# Mutating a minibinder against a putative quinol monooxygenase

The target was a putative quinol monooxygenase from Acetobacter.

Target sequence: MIIRRRSIASLFGLSFLFLLRTPSASSKDREQLPRYYKVVQYFATAESFNPFLDACRENADASSKEHGILGFSFFAAPATPFSLTVIETYKDQLSSKEHMNTEHFKKFIENLKRLQIKRTVIEGSDFHLIDDKSTN

Starting binder sequence: QEAAETARRLAIILRQFLEIAESDQTRRELEELIELLEKGGADGEVQEEVFRAIIRIFQRIREERRRARQ

Backbone model:
Amino acid sequence: MIIRRRSIASLFGLSFLFLLRTPSASSKDREQLPRYYKVVQYFATAESFNPFLDACRENADASSKEHGILGFSFFAAPATPFSLTVIETYKDQLSSKEHMNTEHFKKFIENLKRLQIKRTVIEGSDFHLIDDKSTN
Amino acid sequence: QEAAETARRLAIILRQFLEIAESDQTRRELEELIELLEKGGADGEVQEEVFRAIIRIFQRIREERRRARQ
């Protein structure tokens, strides 16, 4: 068994190519509602990074079947080893809530807890990031 | 507290985009956004502007990378 610590460069080249490809989605549906975005950051360790990537791949594969998900795009940055940034694009805010109720997302969150992965989220629509609680 | 945390997270995202941006124009725009956050990052209107810019710049980076693969 040969294990080499080139995961960041290997992840950058392989993962970006596969994960930057978005499923074909109808652009007509997006013009009527503001899209909803999540920018998610994950911080792993050298030990947990590979199993974390496996969990990400499994979650992304299952999520690609959700009609309300327009795409997941993954980025890795060399200066922050063992971290991953994900841009999640949803048809609307409801679609992002439905994603969180899926079995594959619940399984993904349990995997993050088991692996002690830190997860942070910034989210909002095209029009309002900060506070739609004060308007309606 | 929560506003300061959000500003810090936005800045981290912008710095990560700097590492993958392919054009000098995109890098300069990212640097300007980072400076904006350093001066007024707790301001909710500033954070909203930066978040919308992140989404716009992300789409530009994707497009630049797609064309480079032709």

Every structure and binding outcome described here came from computation, not from measurement.

## Candidate 1: R9K, I13M and F58E

R9K and I13M in the binder's helix 1, with F58E in helix 3, were predicted to weaken binding relative to the starting design. Originally, R9 lay against the target's T120 and I122, I13 against its V39 and Q41, and F58 against its S73, F75 and I87. The mutant could not be placed reliably. A carboxylate beside the nonpolar F75 and I87 was a plausible liability, though untested alone.

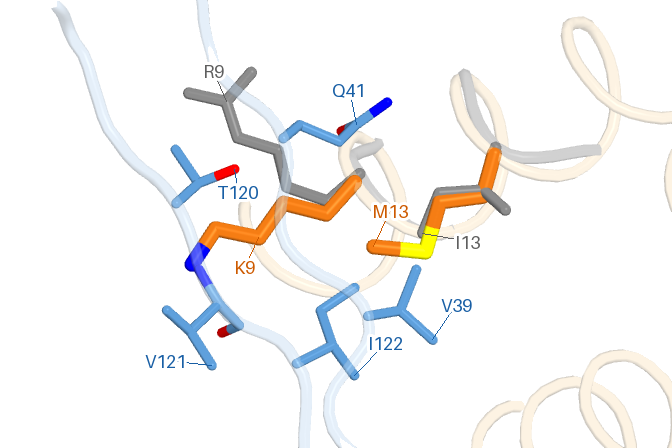
R9K and I13M overlaid on the earlier pose near target V39, Q41 and I122, with old side chains gray, new ones orange and target residues blue. Each close-up shows one of several predicted models, with close polar atoms joined by dashes; a bond that most other predictions lack is treated as absent in the text.

## Candidate 2: R9T, F17W and E48A

Combining R9T and F17W in helix 1 with E48A in helix 3 was predicted to be severely damaging. Besides shortening R9, this enlarged F17, which had grazed the target's I87, and truncated E48, which had met its H128 and L129. No dependable pose emerged to distinguish crowding from lost packing, and the starting design remained the current lead.

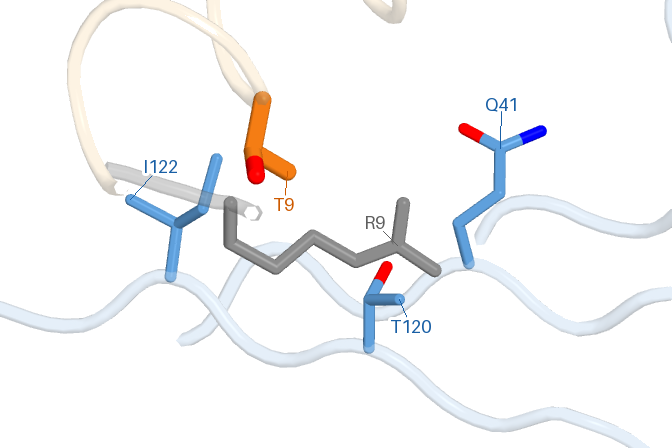
R9T with target Q41, T120 and I122.

## Candidate 3: E19K

The single helix 1 mutation E19K was predicted to diminish binding sharply. E19 had rested on the target's loop residues P78 and A79 and hydrogen-bonded to the A79 backbone. The mutant's position was uncertain, but a carboxylate can accept a hydrogen bond from a backbone amide and lysine's ammonium group cannot, which may explain the loss.

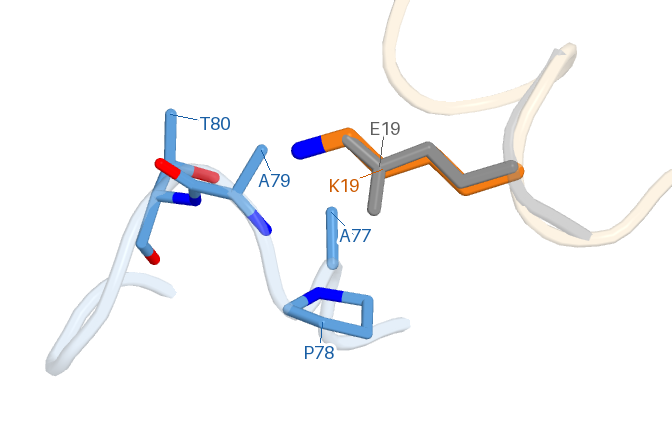
E19K overlaid on the earlier pose beside target P78 and A79.

## Candidate 4: F58H

F58H, in helix 3, was predicted to strengthen binding greatly. Histidine kept the phenylalanine's contacts with target F75 and I87 but not with S73. Elsewhere, binder I13 reached target T85, while binder E48 left target H128. A smaller, more polar ring may have suited a site bordered by both hydrocarbon and a serine hydroxyl, although the contacts did not explain so large a gain. This candidate became the current lead.

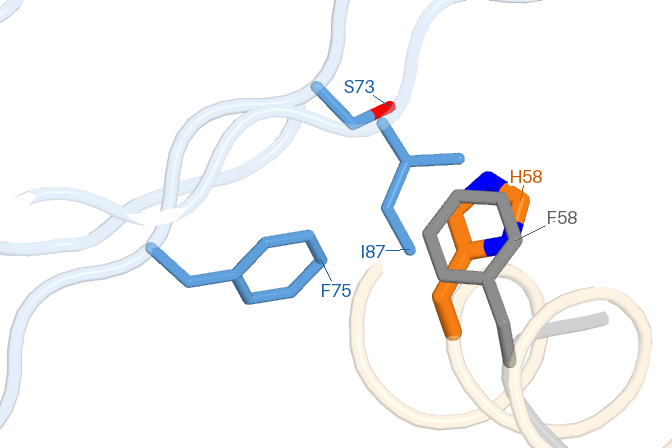
F58H among target S73, F75 and I87.

## Candidate 5: H58Y, R62H and R65K

Together in helix 3, H58Y, R62H and R65K were expected to hurt binding badly. Tyrosine touched the target's S73 as well as F75 and I87. However, H62 lost the arginine's packing on S73, K65 lost faint contacts with target F16 and F75, and binder I13 left target T85. The result fitted a preference for a compact ring at 58, without isolating it.

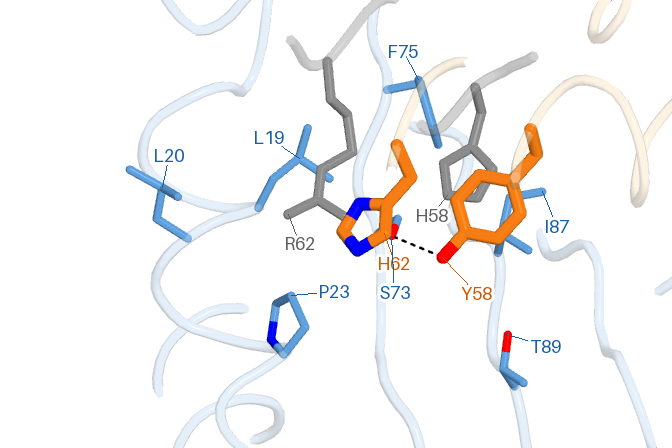
H58Y and R62H near target S73, F75 and I87.

## Candidate 6: R9T, Q16F and R66V

R9T and Q16F in helix 1, plus R66V in helix 3, were predicted to be neutral. T9 kept target I122 but gave up T120 and a salt bridge that R9 made with target D132 in the current lead. F16 traded the glutamine's hydrogen bonds to target T80 and T85 for packing across F75, A76, A77 and T85. Position 66 had no stable contact either way.

The binder shifted, bringing its F17 onto target T85 and its I20 onto target A77. New nonpolar packing may have offset the lost polar bonds. The current lead was kept.

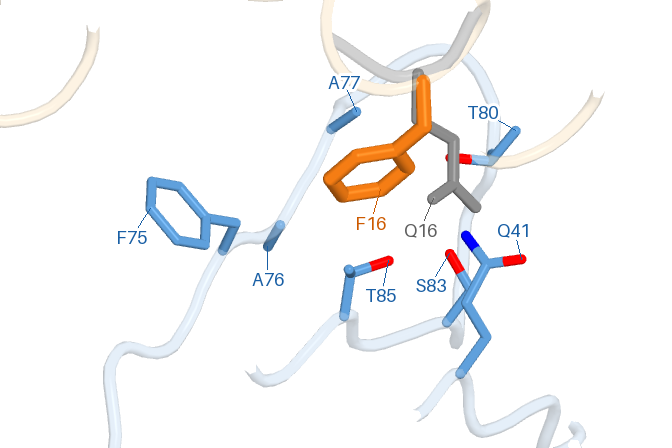
Q16F near target F75, A77, T80 and T85, with the old binder overlaid on the new pose.

## Candidate 7: T6K, R9N and R62Y

The helix 1 mutations T6K and R9N, joined by R62Y in helix 3, were predicted to be deleterious. K6 packed on target I122, which threonine had only brushed. N9 met target Q41 instead of T120, I122 and D132, and Y62 exchanged target S73 for L17. The new contacts apparently did not compensate for the old, but no single mutation could be blamed.

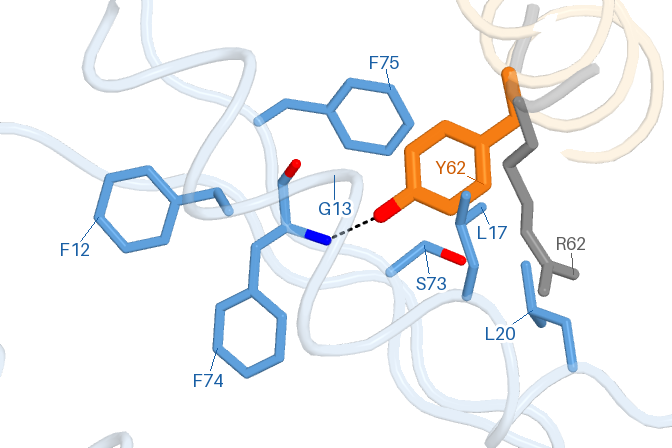
R62Y near target L17, S73 and F75.

## Candidate 8: R62K

On its own, R62K in helix 3 was predicted to be tolerated, with no appreciable change. Arginine had packed on the target's S73; lysine also hydrogen-bonded to it and touched F75. The two long, positive side chains seemed interchangeable here despite the added contacts, and the current lead retained R62.

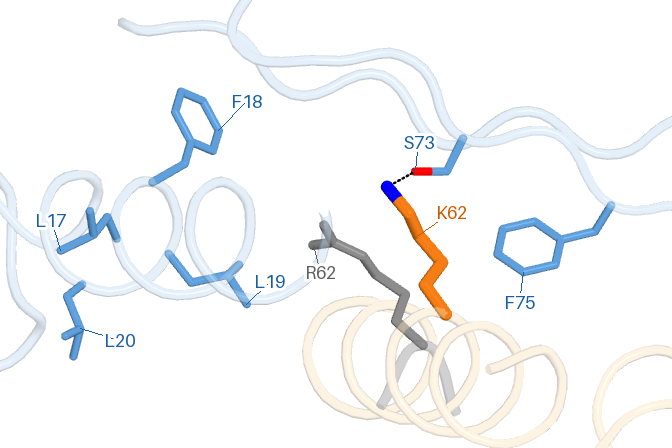
R62K beside target S73 and F75.

## Candidate 9: R9K, R52F and R65L

With R9K in helix 1 and R52F and R65L in helix 3, predicted binding was essentially unchanged. K9 held target T120 and I122 without the D132 salt bridge. F52 replaced a hydrogen bond to the target's F127 backbone with packing on its R5, Y37, S125 and D126, while L65 made no lasting contact. The binder also moved, its T6 and E48 meeting the target's N-terminal residues. Gains and losses may have balanced, and none of these mutations was adopted.

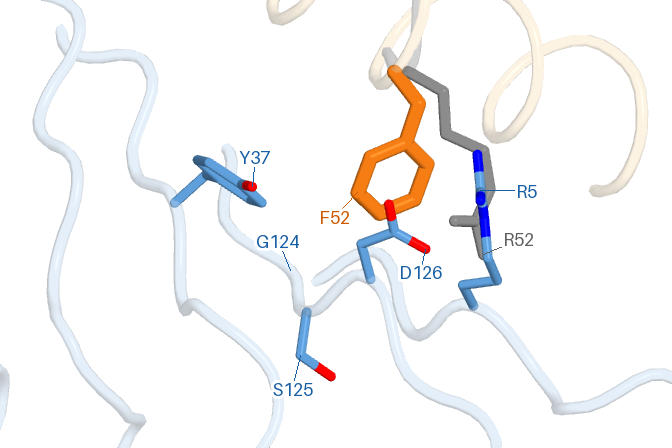
R52F near target R5, Y37, S125 and D126, with the old binder overlaid on the new pose.

## Candidate 10: L10R, E19Q and I55L

L10R and E19Q in helix 1, alongside I55L in helix 3, were expected to hurt binding. R10 still met target I122, and L55 still met target Y37. Q19 touched target A77 and P78 but lost the glutamate's hydrogen bond to A79.

In the shifted pose, binder R9 and I12 reached target F43, and R9 gained a backbone hydrogen bond with target Q41. Binder I13, Q16 and F51 left target V39, A77 and Y37, respectively. Losing the acid at 19 may have contributed, as may placing a charge against the nonpolar I122.

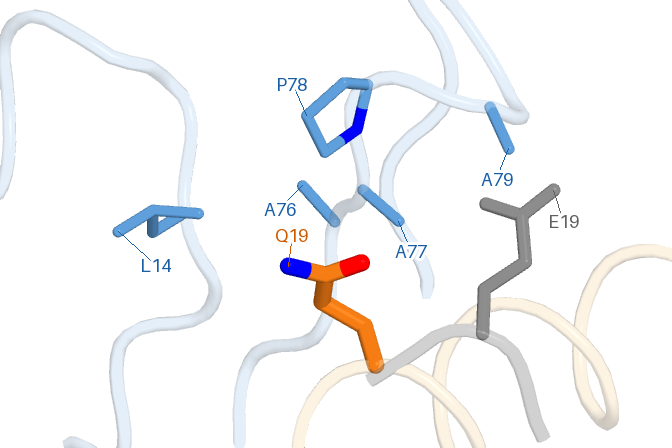
E19Q beside target A77, P78 and A79.

## Candidate 11: I12M, F17Q and E19D

I12M, F17Q and E19D, all in helix 1, were predicted to boost binding. Whereas I12 had just skimmed target Q41, the longer, flexible M12 reached target F43. Q17 kept target F75 but released I87. D19 preserved the hydrogen bond to the target's A79 backbone and packed along A77, P78 and A79.

Binder Q16 also gained a hydrogen bond to target Q41 and packing on F75, while binder I20 reached target A77 and I13 left target T85. Helix 1 seemingly seated better, though the credit could not be divided. All three mutations entered the current lead.

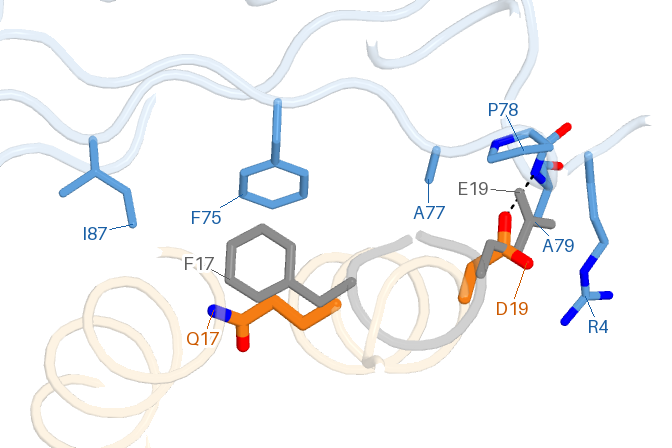
E19D and F17Q near target F75, A77, P78, A79 and I87.

## Candidate 12: R9K, I13V and R52L

R9K and I13V in helix 1, together with R52L in helix 3, were predicted to be advantageous. K9 touched target T120 and I122, where arginine had lately touched only I122. The smaller V13 retained target V39 and Q41. L52 packed on target D126 in place of the hydrogen bond to F127. Binder M12 gained target Q41, and binder F51 lost target L129.

Valine may have let helix 1 settle closer, but this was not tested separately, and R9K had already appeared in weaker and neutral combinations. This candidate became the current lead.

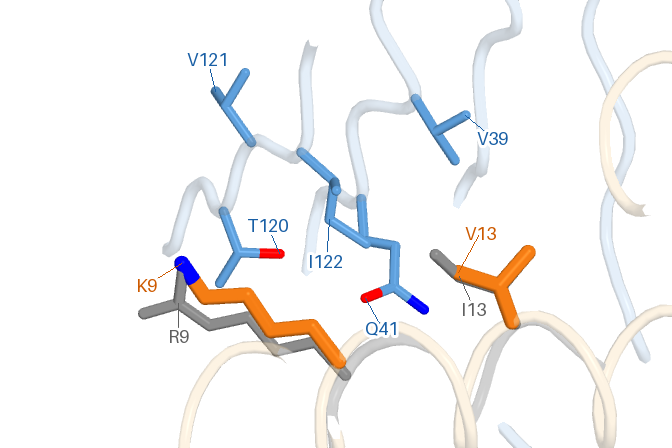
R9K and I13V near target V39, Q41, T120 and I122.

## Candidate 13: L10Q, Q25A and Q47N

L10Q, Q25A and Q47N, in helices 1, 2 and 3 respectively, were predicted to weaken binding drastically. Only L10 had consistently touched the target, at I122. The mutant had no trustworthy pose. Replacing leucine with a polar amide plausibly spoiled that hydrophobic contact, although the other mutations could have affected the binder's fold.

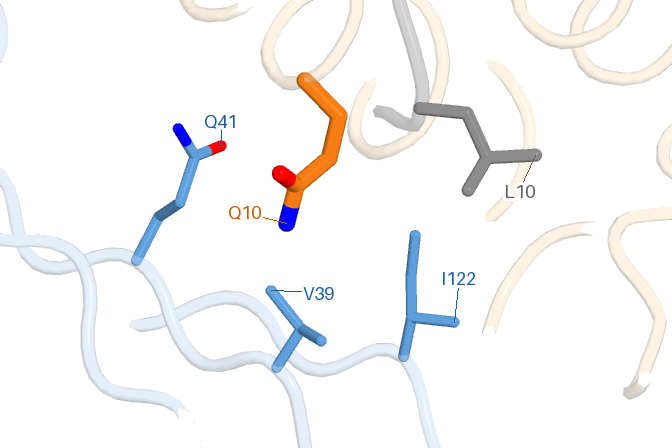
L10Q near target V39, Q41 and I122.

## Candidate 14: E64D

E64D, alone in helix 3, was predicted to be highly deleterious. E64 had made no persistent contact with the target, and the mutant could not be positioned with confidence, so contacts offered no explanation. Aspartate favors helices less than glutamate does, making an indirect structural effect possible.

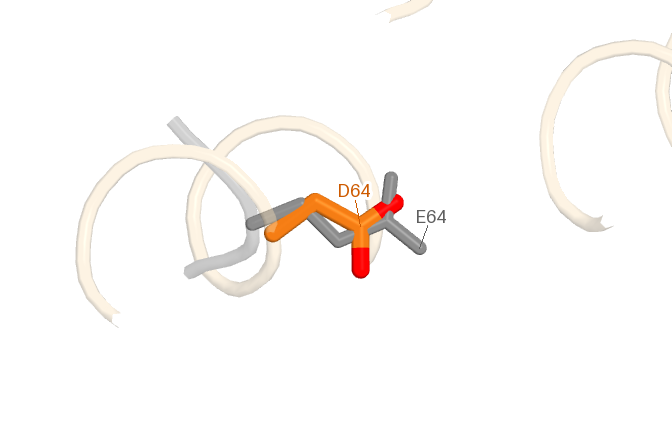
E64D overlaid on the earlier pose, with no target residue close enough to draw.

## Candidate 15: L10Q, L33A and G44I

Pairing L10Q in helix 1 with L33A in helix 2 and G44I in helix 3 was expected to hurt binding severely. Neither L33 nor G44 had engaged the target steadily, and the mutant's placement was unresolved. This second loss involving L10Q pointed toward the leucine's packing on target I122, but the accompanying size changes might also have disturbed the helical bundle.

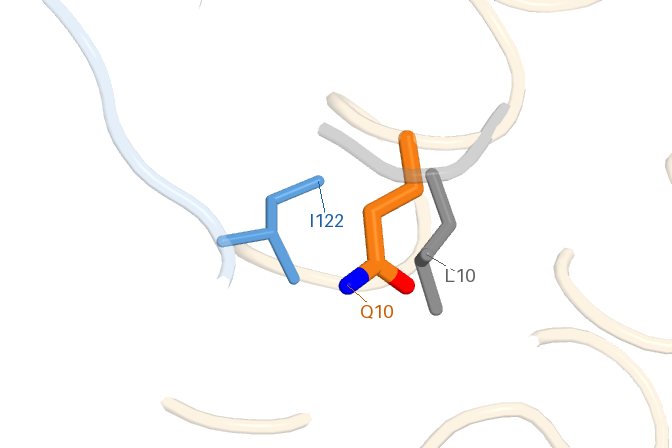
L10Q overlaid on the earlier pose beside target I122.

## Candidate 16: R27K, R60Q and R69A

R27K in helix 2, with R60Q and R69A in helix 3, was predicted to be neutral. None of these positions held the target before or after, which probably explained the tolerance. The pose did shift, separating binder M12 from target F43. The current lead was retained.

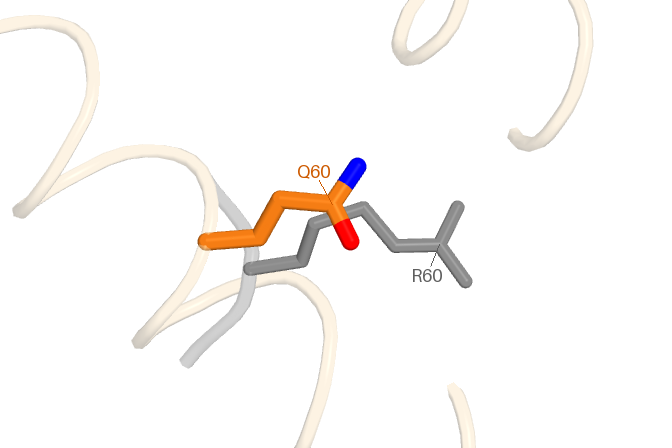
R60Q, with no target residue close enough to draw.

## What the target wants from a binder

Candidate 12 was the best design overall, with a confidently modelled interface and far stronger predicted binding than the start. It carried R9K, I12M, I13V, F17Q, E19D, R52L and F58H.

Final binder sequence: QEAAETARKLAMVLRQQLDIAESDQTRRELEELIELLEKGGADGEVQEEVFLAIIRIHQRIREERRRARQ

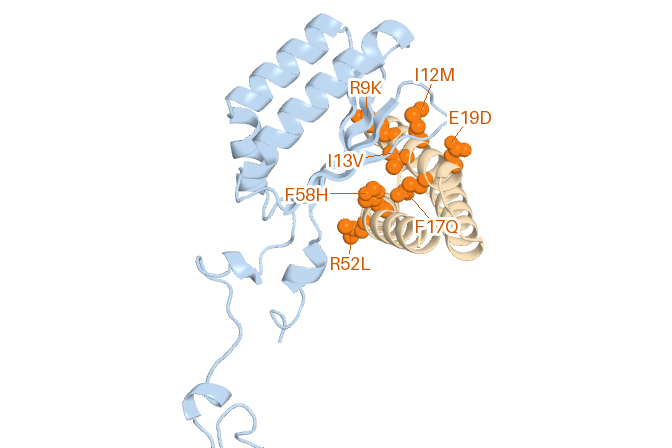
The final complex, with the target pale blue, the binder pale orange and side chains differing from the start as orange spheres.

Along binder helix 1, the predictions favored nonpolar side chains against the target's strands: L10 on I122, M12 on Q41 and F43, and V13 on V39 and Q41. Binder K9 lay across target T120 and I122, and I20 across target F75 and A77. Binder Q16 hydrogen-bonded to target Q41, T80 and T85, though phenylalanine was tolerated in one combination, and Q17 met target F75. Position 19 favored an acid able to bond with the target's A79 backbone.

In helix 3, binder F51 spread over target Y37, V39 and I122 through G124. It was supported by I55 on target Y37, L52 on target D126 and E48 on target F127, but was never itself varied. The clearest isolated gain was histidine at 58, which in the final model packed on target S73 and I87 and hydrogen-bonded to S73.

The predictions argued against lysine at 19 and aspartate at 64, each damaging alone. On the weaker evidence of combined mutations, they also disfavored polar residues at 10, glutamine at 19, and glutamate or tyrosine at 58.